Biochemist: This site on a bacterial BrnT family toxin mixes small and greasy helical side chains with charged ones and a polar loop. A nanobody has to cover the nonpolar patches while giving the polar groups partners to replace water.

The target sequence is MTVKKLIWDGWNIEHIARHNVTKDEVEELCTYQPIVEKGYGGRIRLIGPTNSGRMLGIVLAPKSDKIYYVVTARPASRKERKAYEQKNTKI

The starting nanobody is DVQLVESGGGLVQPGGSLRLSCAASESISSSSVMAWYRQGPGEQRELVAVILSNGKTDYADSVKGRFTISRDNAKNMVYLLMSNLRPEDTAVYYCNRAREPPWGQGTQVTVSS

In silico complex, binder last:
């Protein structure tokens, strides 16, 4: 999956701030080849680390080719961490 | 619960600087997210900057690189340092705990030559 641009506004910046996440952390995650899962309603979930190693779960809504709106971002759940670990234990 | 009083606004020329202050009536928890908002004539209130509980900051694209939010928990203060001001920055500025009512009176910033 390739992300060309993330769309930010005051609403989603403030929303993820409540989960102690910055837009820079979300941008970092997209550069580390996160695992991608299908979400409801055409949304996409990303799970992966930031530069500091912090694991996040991110929900994106597609807007156009490779352009996404950030719906939410928060520290990864136990289930999300397991999914990431399983994919990253390949030979 | 916590009352927040904004100050430091005024009339400034384009390219100028101002520092806004937000005084809290009681201790601001280090776990609280604090933010600055602004409302221009006929516009909805919009987020300007946010400072997270871990000290990280985030900004609206329109002000990034020009504005700096900071906090001093020992003094129960939140600040917004505004640089290279433009006429479109003209607004009433409010600080708040992530859109929690009630809002203060705000402080007017006017950028005009």
């Amino acid at each position: 999956m390739t992300v060309k641009k993330l769309i930010w506004d005051g609403w989603n910046i403030e929303h993820i701030a409540r989960h102690n996440v910055t837009k820079d952390e979300v941008e970092e995650l997209c550069t580390y080849q996160p695992i991608v899962e299908k979400g409801y309603g055409g949304r996409i979930r990303l799970i992966g680390p930031t530069n500091s190693g912090r694991m996040l779960g991110i929900v994106l809504a597609p807007k156009s080719d490779k352009i996404y709106y950030v719906v939410t971002a928060r520290p990864a759940s136990r289930k999300e961490r397991k999914a990431y670990e399983q994919k990253n234990t390949k030979i | 619960d916590v009352q927040l009083v904004e100050s430091g606004g005024g009339l400034v020329q384009p390219g100028g600087s101002l520092r806004l202050s937000c005084a809290a009536s009681e201790s601001i928890s280090s776990s609280s997210v604090m933010a600055w908002y602004r409302q221009g004539p006929g516009e909805q209130r919009e987020l300007v900057a946010v400072i997270l509980s871990n000290g990280k900051t985030d900004y609206a694209d329109s002000v990034k690189g020009r504005f700096t939010i900071s906090r001093d928990n020992a003094k129960n203060m939140v600040y917004l340092l505004m640089s290279n001001l433009r006429p479109e920055d003209t607004a009433v500025y409010y600080c708040n705990r992530a859109r929690e009512p009630p809002w203060g009176q705000g402080t007017q910033v006017t950028v005009s030559s």

Structural biologist: Every structure and outcome here is computed, not measured. Numbering runs sequentially along each chain, without an antibody scheme, and all edits are in the binder. Initially, binder V33, L47, V50 and L52 cover target G10, I13 and A17. Binder Y37 and R99 engage target E14, while binder D61 and K64 pair with target K23 and D24.

Biochemist: Is N54L/K56G predicted to strengthen or weaken binding?

Structural biologist: To weaken it. In CDR2, N54 grazes target N20 and K56 rests against target T22. The variant has no reliable pose, so neither edit can be singled out.

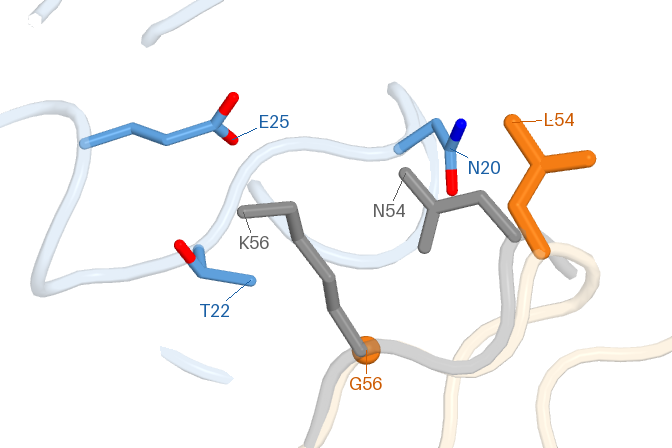
N54L/K56G near target N20, T22 and E25, with old side chains gray, new ones orange and target residues blue. Each close-up shows one of several predicted models, with close polar atoms joined by dashes; the text counts only contacts that most of the models share.

Biochemist: Should V50S/S53P be considered a downgrade?

Structural biologist: Yes, a predicted downgrade, with an uncertain pose. V50 covers target A17 and S53 hydrogen-bonds to target N20. Serine offers less nonpolar surface and proline has no hydroxyl, so either CDR2 edit could hurt.

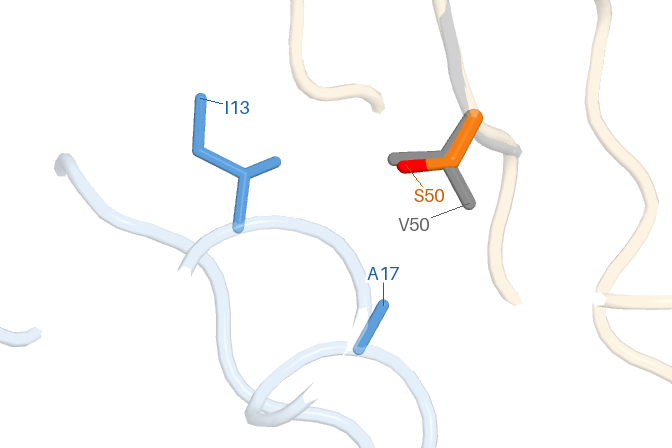
V50S laid onto the earlier pose, beside target I13 and A17.

Biochemist: How does T57A change binding?

Structural biologist: It boosts predicted binding, and this becomes the working design. Either side chain only brushes target T22, so contacts don't explain the gain. Alanine may suit the local CDR2 conformation.

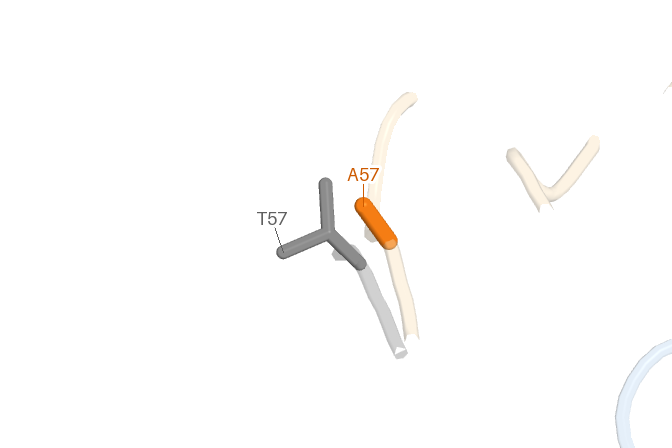
T57A, with no target residue close enough to draw.

Biochemist: Is V50Q/K56E bad news?

Structural biologist: Yes, predicted binding suffers badly and no dependable pose emerges. Glutamine puts a polar amide where valine meets target A17. K56 now forms a salt bridge with target E25, which glutamate might instead repel.

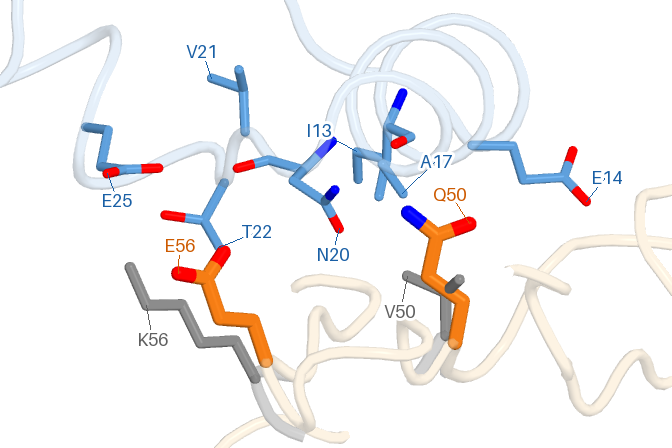
V50Q/K56E laid onto the earlier pose, near target I13, A17, T22 and E25.

Biochemist: Is the binder improved by V50T/R97I?

Structural biologist: It appears not; predicted binding worsens greatly and the pose is unresolved. Threonine keeps valine's shape but brings a hydroxyl toward target A17. R97, in CDR3, has no steady target contact here, though it might support its loop.

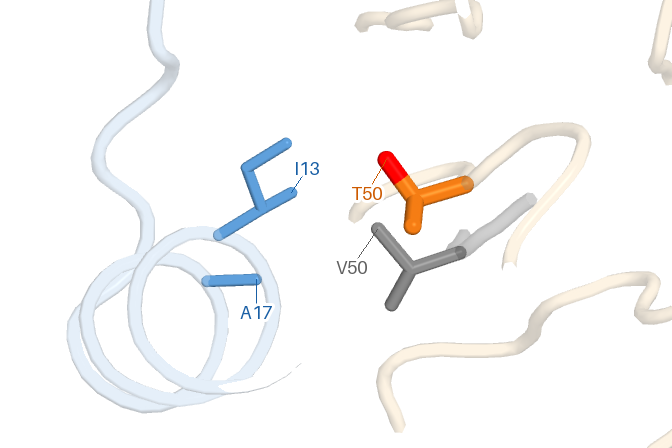
V50T beside target I13 and A17.

Biochemist: Any binding benefit from S32N/A98S?

Structural biologist: Yes, a predicted benefit, and both edits carry forward. Position 32 in CDR1 makes no lasting contact either way, and position 98 still skims target E14 and R18. However, the R97 backbone gains a hydrogen bond to target R18, suggesting a small CDR3 adjustment.

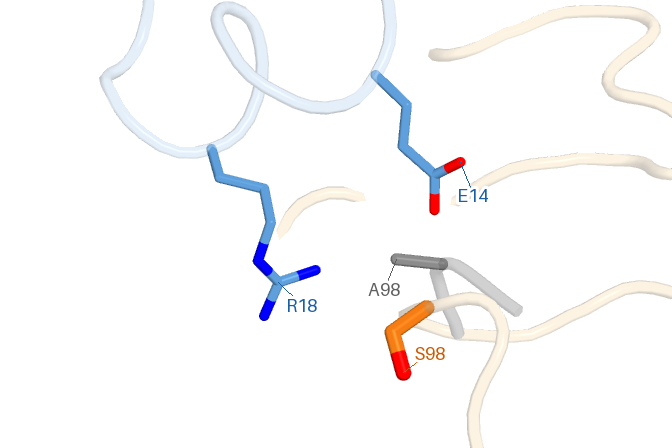
A98S near target E14 and R18.

Biochemist: Does S98I strengthen or weaken binding?

Structural biologist: It is predicted to weaken it sharply, leaving no trustworthy pose. Serine sits at the fringe of target E14 and R18. A branched, greasy side chain may crowd that charged edge or distort CDR3.

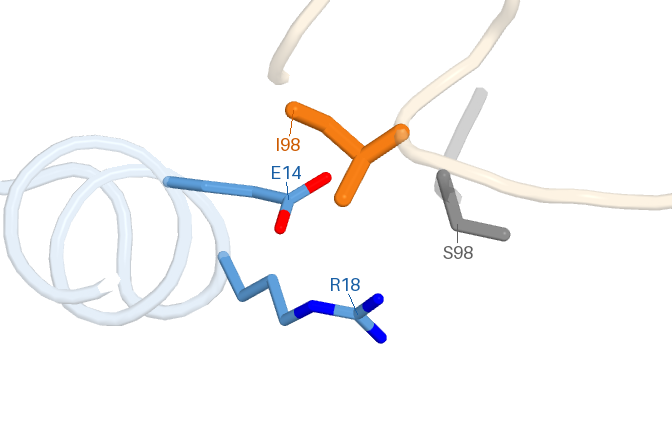
S98I near target E14 and R18.

Biochemist: Would R97W/R99Y be a downgrade?

Structural biologist: Yes, a severe one in the prediction, with no settled pose. R97 bonds to target R18 through its backbone, while R99 lies against target W11 and forms a salt bridge with E14. Aromatic rings cannot supply that charge pairing and may reshape CDR3.

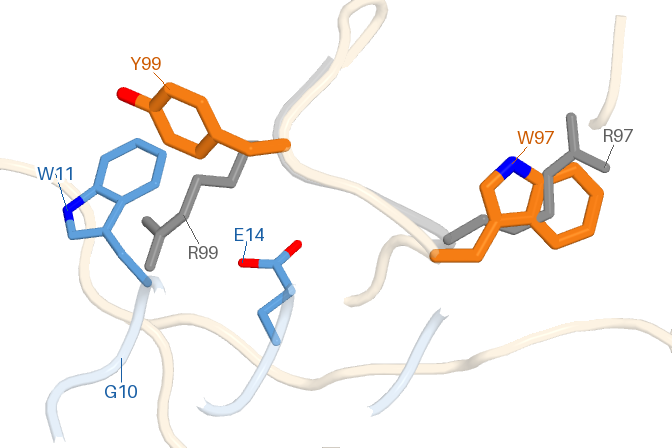
R97W/R99Y laid onto the earlier pose, near target G10, W11 and E14.

Biochemist: What does S31I/D58S do to binding?

Structural biologist: It raises predicted binding, giving a new working design. Position 31 in CDR1 stays out of steady contact. Serine 58 keeps aspartate's hydrogen bond to the target K23 backbone but sheds its packing against target I13, T22 and K23. V50 slips from target A17, while R99 gains hydrogen bonds to the target G10 backbone and E14. A smaller, neutral residue may let the binder settle differently, though neither edit is tested alone.

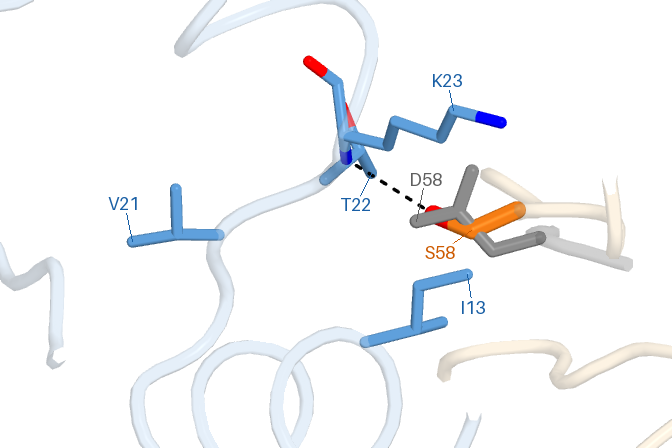
D58S among target I13, V21, T22 and K23.

Biochemist: Does V50W/R97E spell trouble?

Structural biologist: Yes, modelled binding falls steeply and the pose becomes unreliable. V50 now only grazes target I13 and A17, but tryptophan may be too large for the gap. Reversing the charge at 97 could also unsettle the backbone that meets target R18.

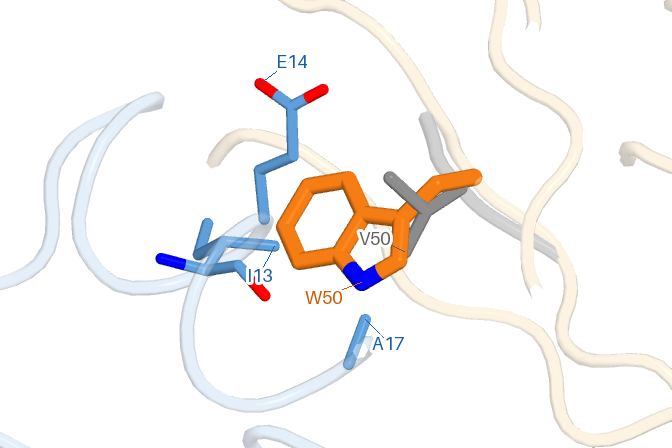
V50W laid onto the earlier pose, near target I13, E14 and A17.

Biochemist: Does V33L/S98K improve the binder?

Structural biologist: Apparently not; predicted binding worsens. Leucine in CDR1 covers target A17 and R18 as valine does, and lysine only skims target E14 and R18. The contacts leave the loss unexplained, although extra bulk is a possibility.

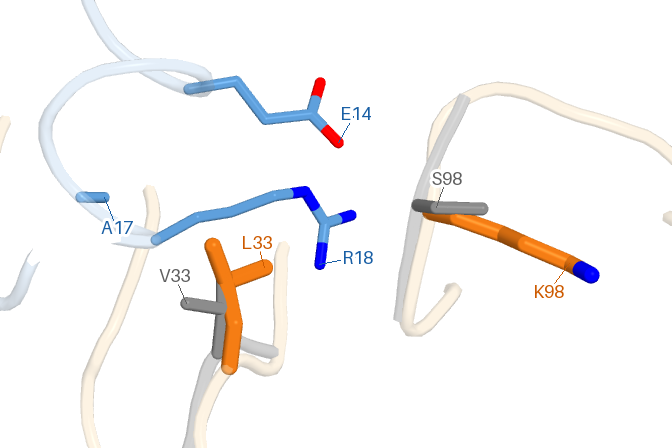
V33L/S98K near target E14, A17 and R18.

Biochemist: Is anything gained from S30G/A57T?

Structural biologist: No, it is a predicted liability. Position 30 in CDR1 has no steady contact, and 57 still just brushes target T22. Undoing the helpful T57A plausibly costs something, but glycine may contribute too.

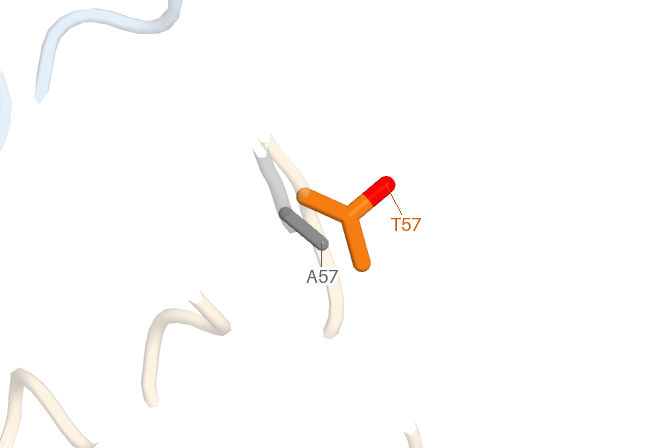
A57T, with no target residue close enough to draw.

Biochemist: Is V33T/R97D expected to strengthen or weaken binding?

Structural biologist: To weaken it greatly, with no credible pose. Threonine adds polarity where V33 covers target A17 and R18, and aspartate reverses the charge at 97. Every R97 replacement so far fares badly, though always alongside another edit.

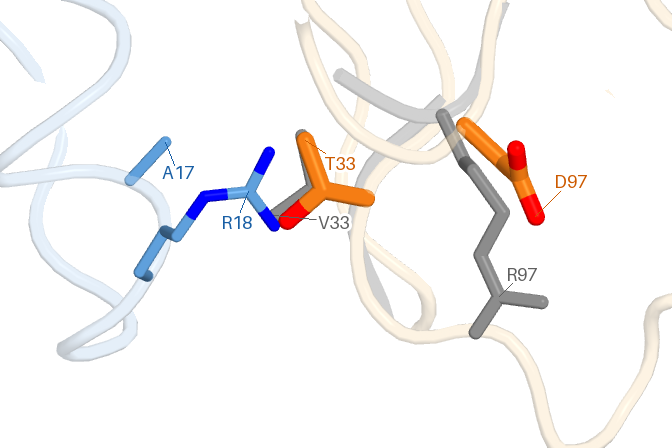
V33T/R97D laid onto the earlier pose, near target A17 and R18.

Biochemist: Should we count S53N/K56G as a downgrade?

Structural biologist: No, a predicted upgrade, and it becomes the working design. Position 53 now lacks steady contact with either side chain. Glycine gives up the salt bridge to target E25 and most contact with T22. Binder L47 gains target E14 and V50 gains target I13, while V33 leaves target R18 and R99 loses its backbone bond to target E14. CDR2 may be reseating. The earlier loss with K56G might therefore reflect N54L or the different background.

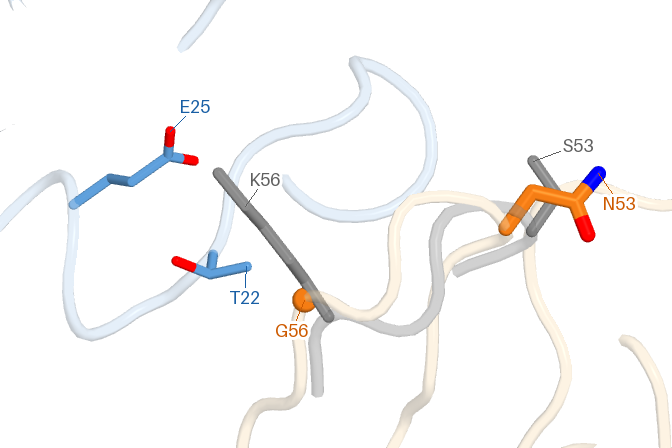
S53N/K56G near target T22 and E25.

Biochemist: How does L52R/Y59F affect binding?

Structural biologist: It erodes predicted binding severely, and the pose is indeterminate. L52 lies against target A17 and N20, where a long, charged arginine may fit poorly. Y59 bonds to target K23 through its backbone, which phenylalanine retains, so I suspect L52R more.

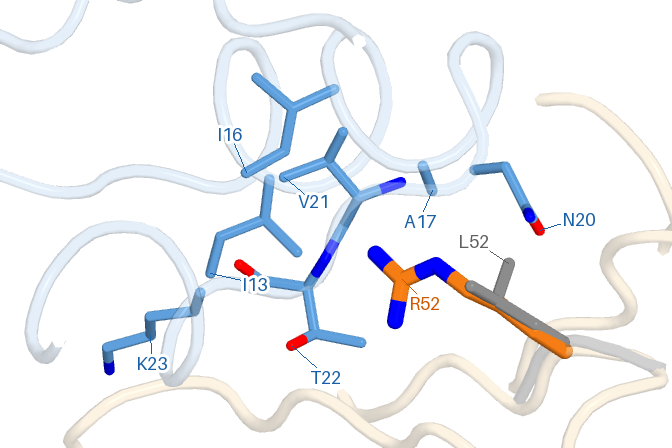
L52R laid onto the earlier pose, near target I13, A17, N20 and V21.

Biochemist: Is G56P bad news?

Structural biologist: Yes, predicted binding suffers. Proline grazes target T22 just as glycine does, but V50 loses its packing with target I13. The ring may restrict a backbone shape that CDR2 needs.

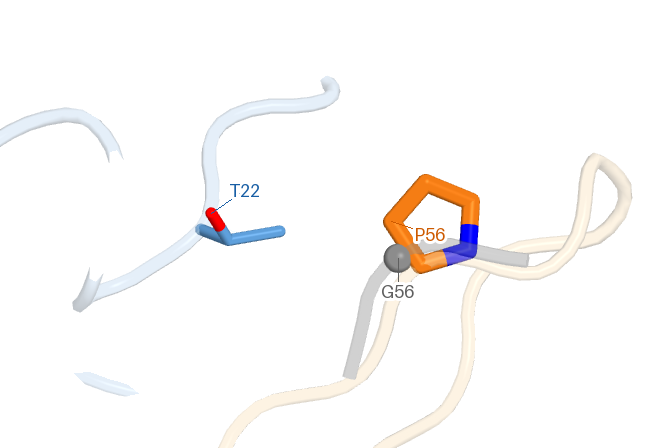
G56P beside target T22.

Biochemist: Is the binder improved by Y59H?

Structural biologist: It appears not; the prediction hardly changes, so Y59 stays. Histidine keeps the backbone hydrogen bond to target K23, which probably explains the tolerance.

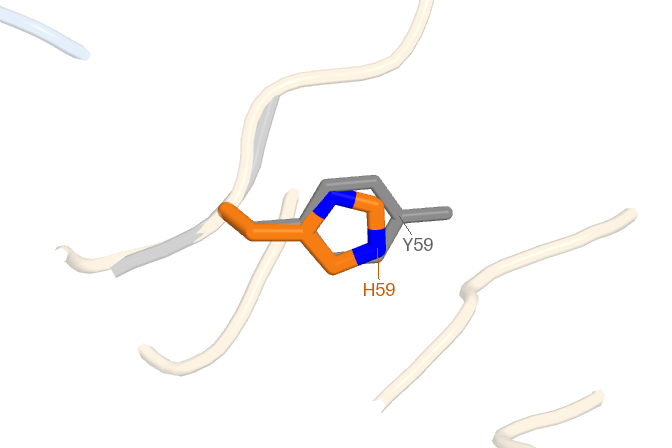
Y59H, with no target residue close enough to draw.

Biochemist: Any benefit from N54Q/R99Y?

Structural biologist: None; it is a predicted liability. Glutamine brushes target N20 as asparagine does. Tyrosine lies against target G10, W11 and E14 and bonds to E14 through its backbone, but loses arginine's salt bridge and its bond to the G10 backbone. V33 regains target R18, yet Y37 and L47 lose packing with target E14, and a bond from N32 to target N20 disappears. Packing seems a poor substitute for charge here.

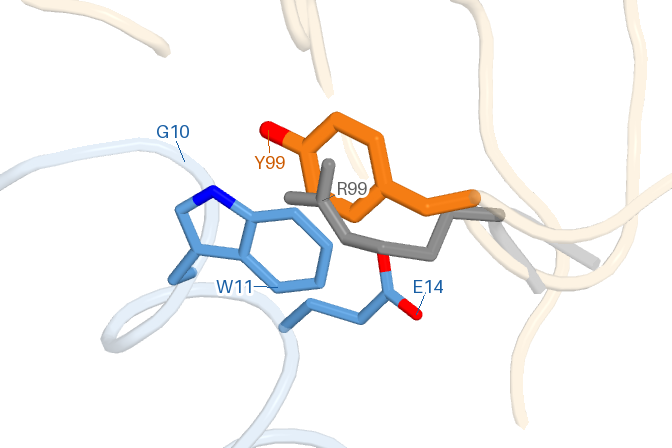
R99Y against target G10, W11 and E14.

Biochemist: Does L52T/N54E strengthen or weaken binding?

Structural biologist: Neither; predicted binding stays about the same, and the edits are not kept. Threonine holds target A17 but releases N20, which glutamate now rests against. V33 picks up target R18, and V50 trades target I13 for A17. These exchanges may cancel.

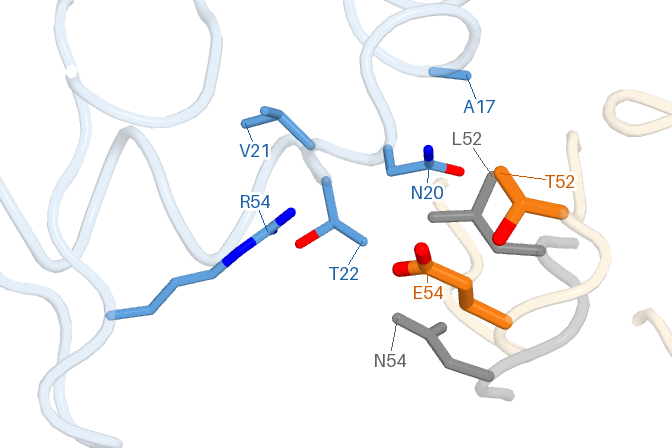
L52T/N54E near target A17, N20, V21, T22 and R54.

Biochemist: Which design is best overall?

Structural biologist: The one carrying S31I/S32N/S53N/K56G/T57A/D58S/A98S. It is predicted to bind far better than the start, with a confidently modelled interface.

Its sequence is DVQLVESGGGLVQPGGSLRLSCAASESISSINVMAWYRQGPGEQRELVAVILNNGGASYADSVKGRFTISRDNAKNMVYLLMSNLRPEDTAVYYCNRSREPPWGQGTQVTVSS

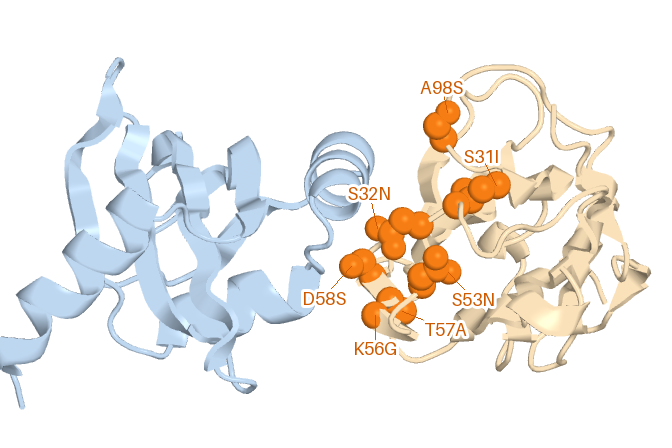
The final complex, with the target pale blue, the binder pale orange and side chains differing from the start as orange spheres.

Biochemist: So what does this target want from a binder?

Structural biologist: The predictions favor modest nonpolar side chains at binder 33, 47, 50 and 52, covering the target helix around G10, I13 and A17, though threonine at 52 is tolerated alongside E54. Target E14 is served by a hydrogen bond from binder Y37 and a positive charge from R99. Along the polar edge, binder N32 bonds to target N20, S58 and the Y59 backbone hold target K23, and framework D61 and K64 complement target K23 and D24.

They also favor small residues at binder 56, 57, 58 and 98, and keeping R97. Avoid isoleucine at 98 and proline at 56, each unfavorable alone. On the weaker evidence of paired edits, avoid polar or very bulky replacements at 50, threonine at 33, arginine at 52 and tyrosine at 99.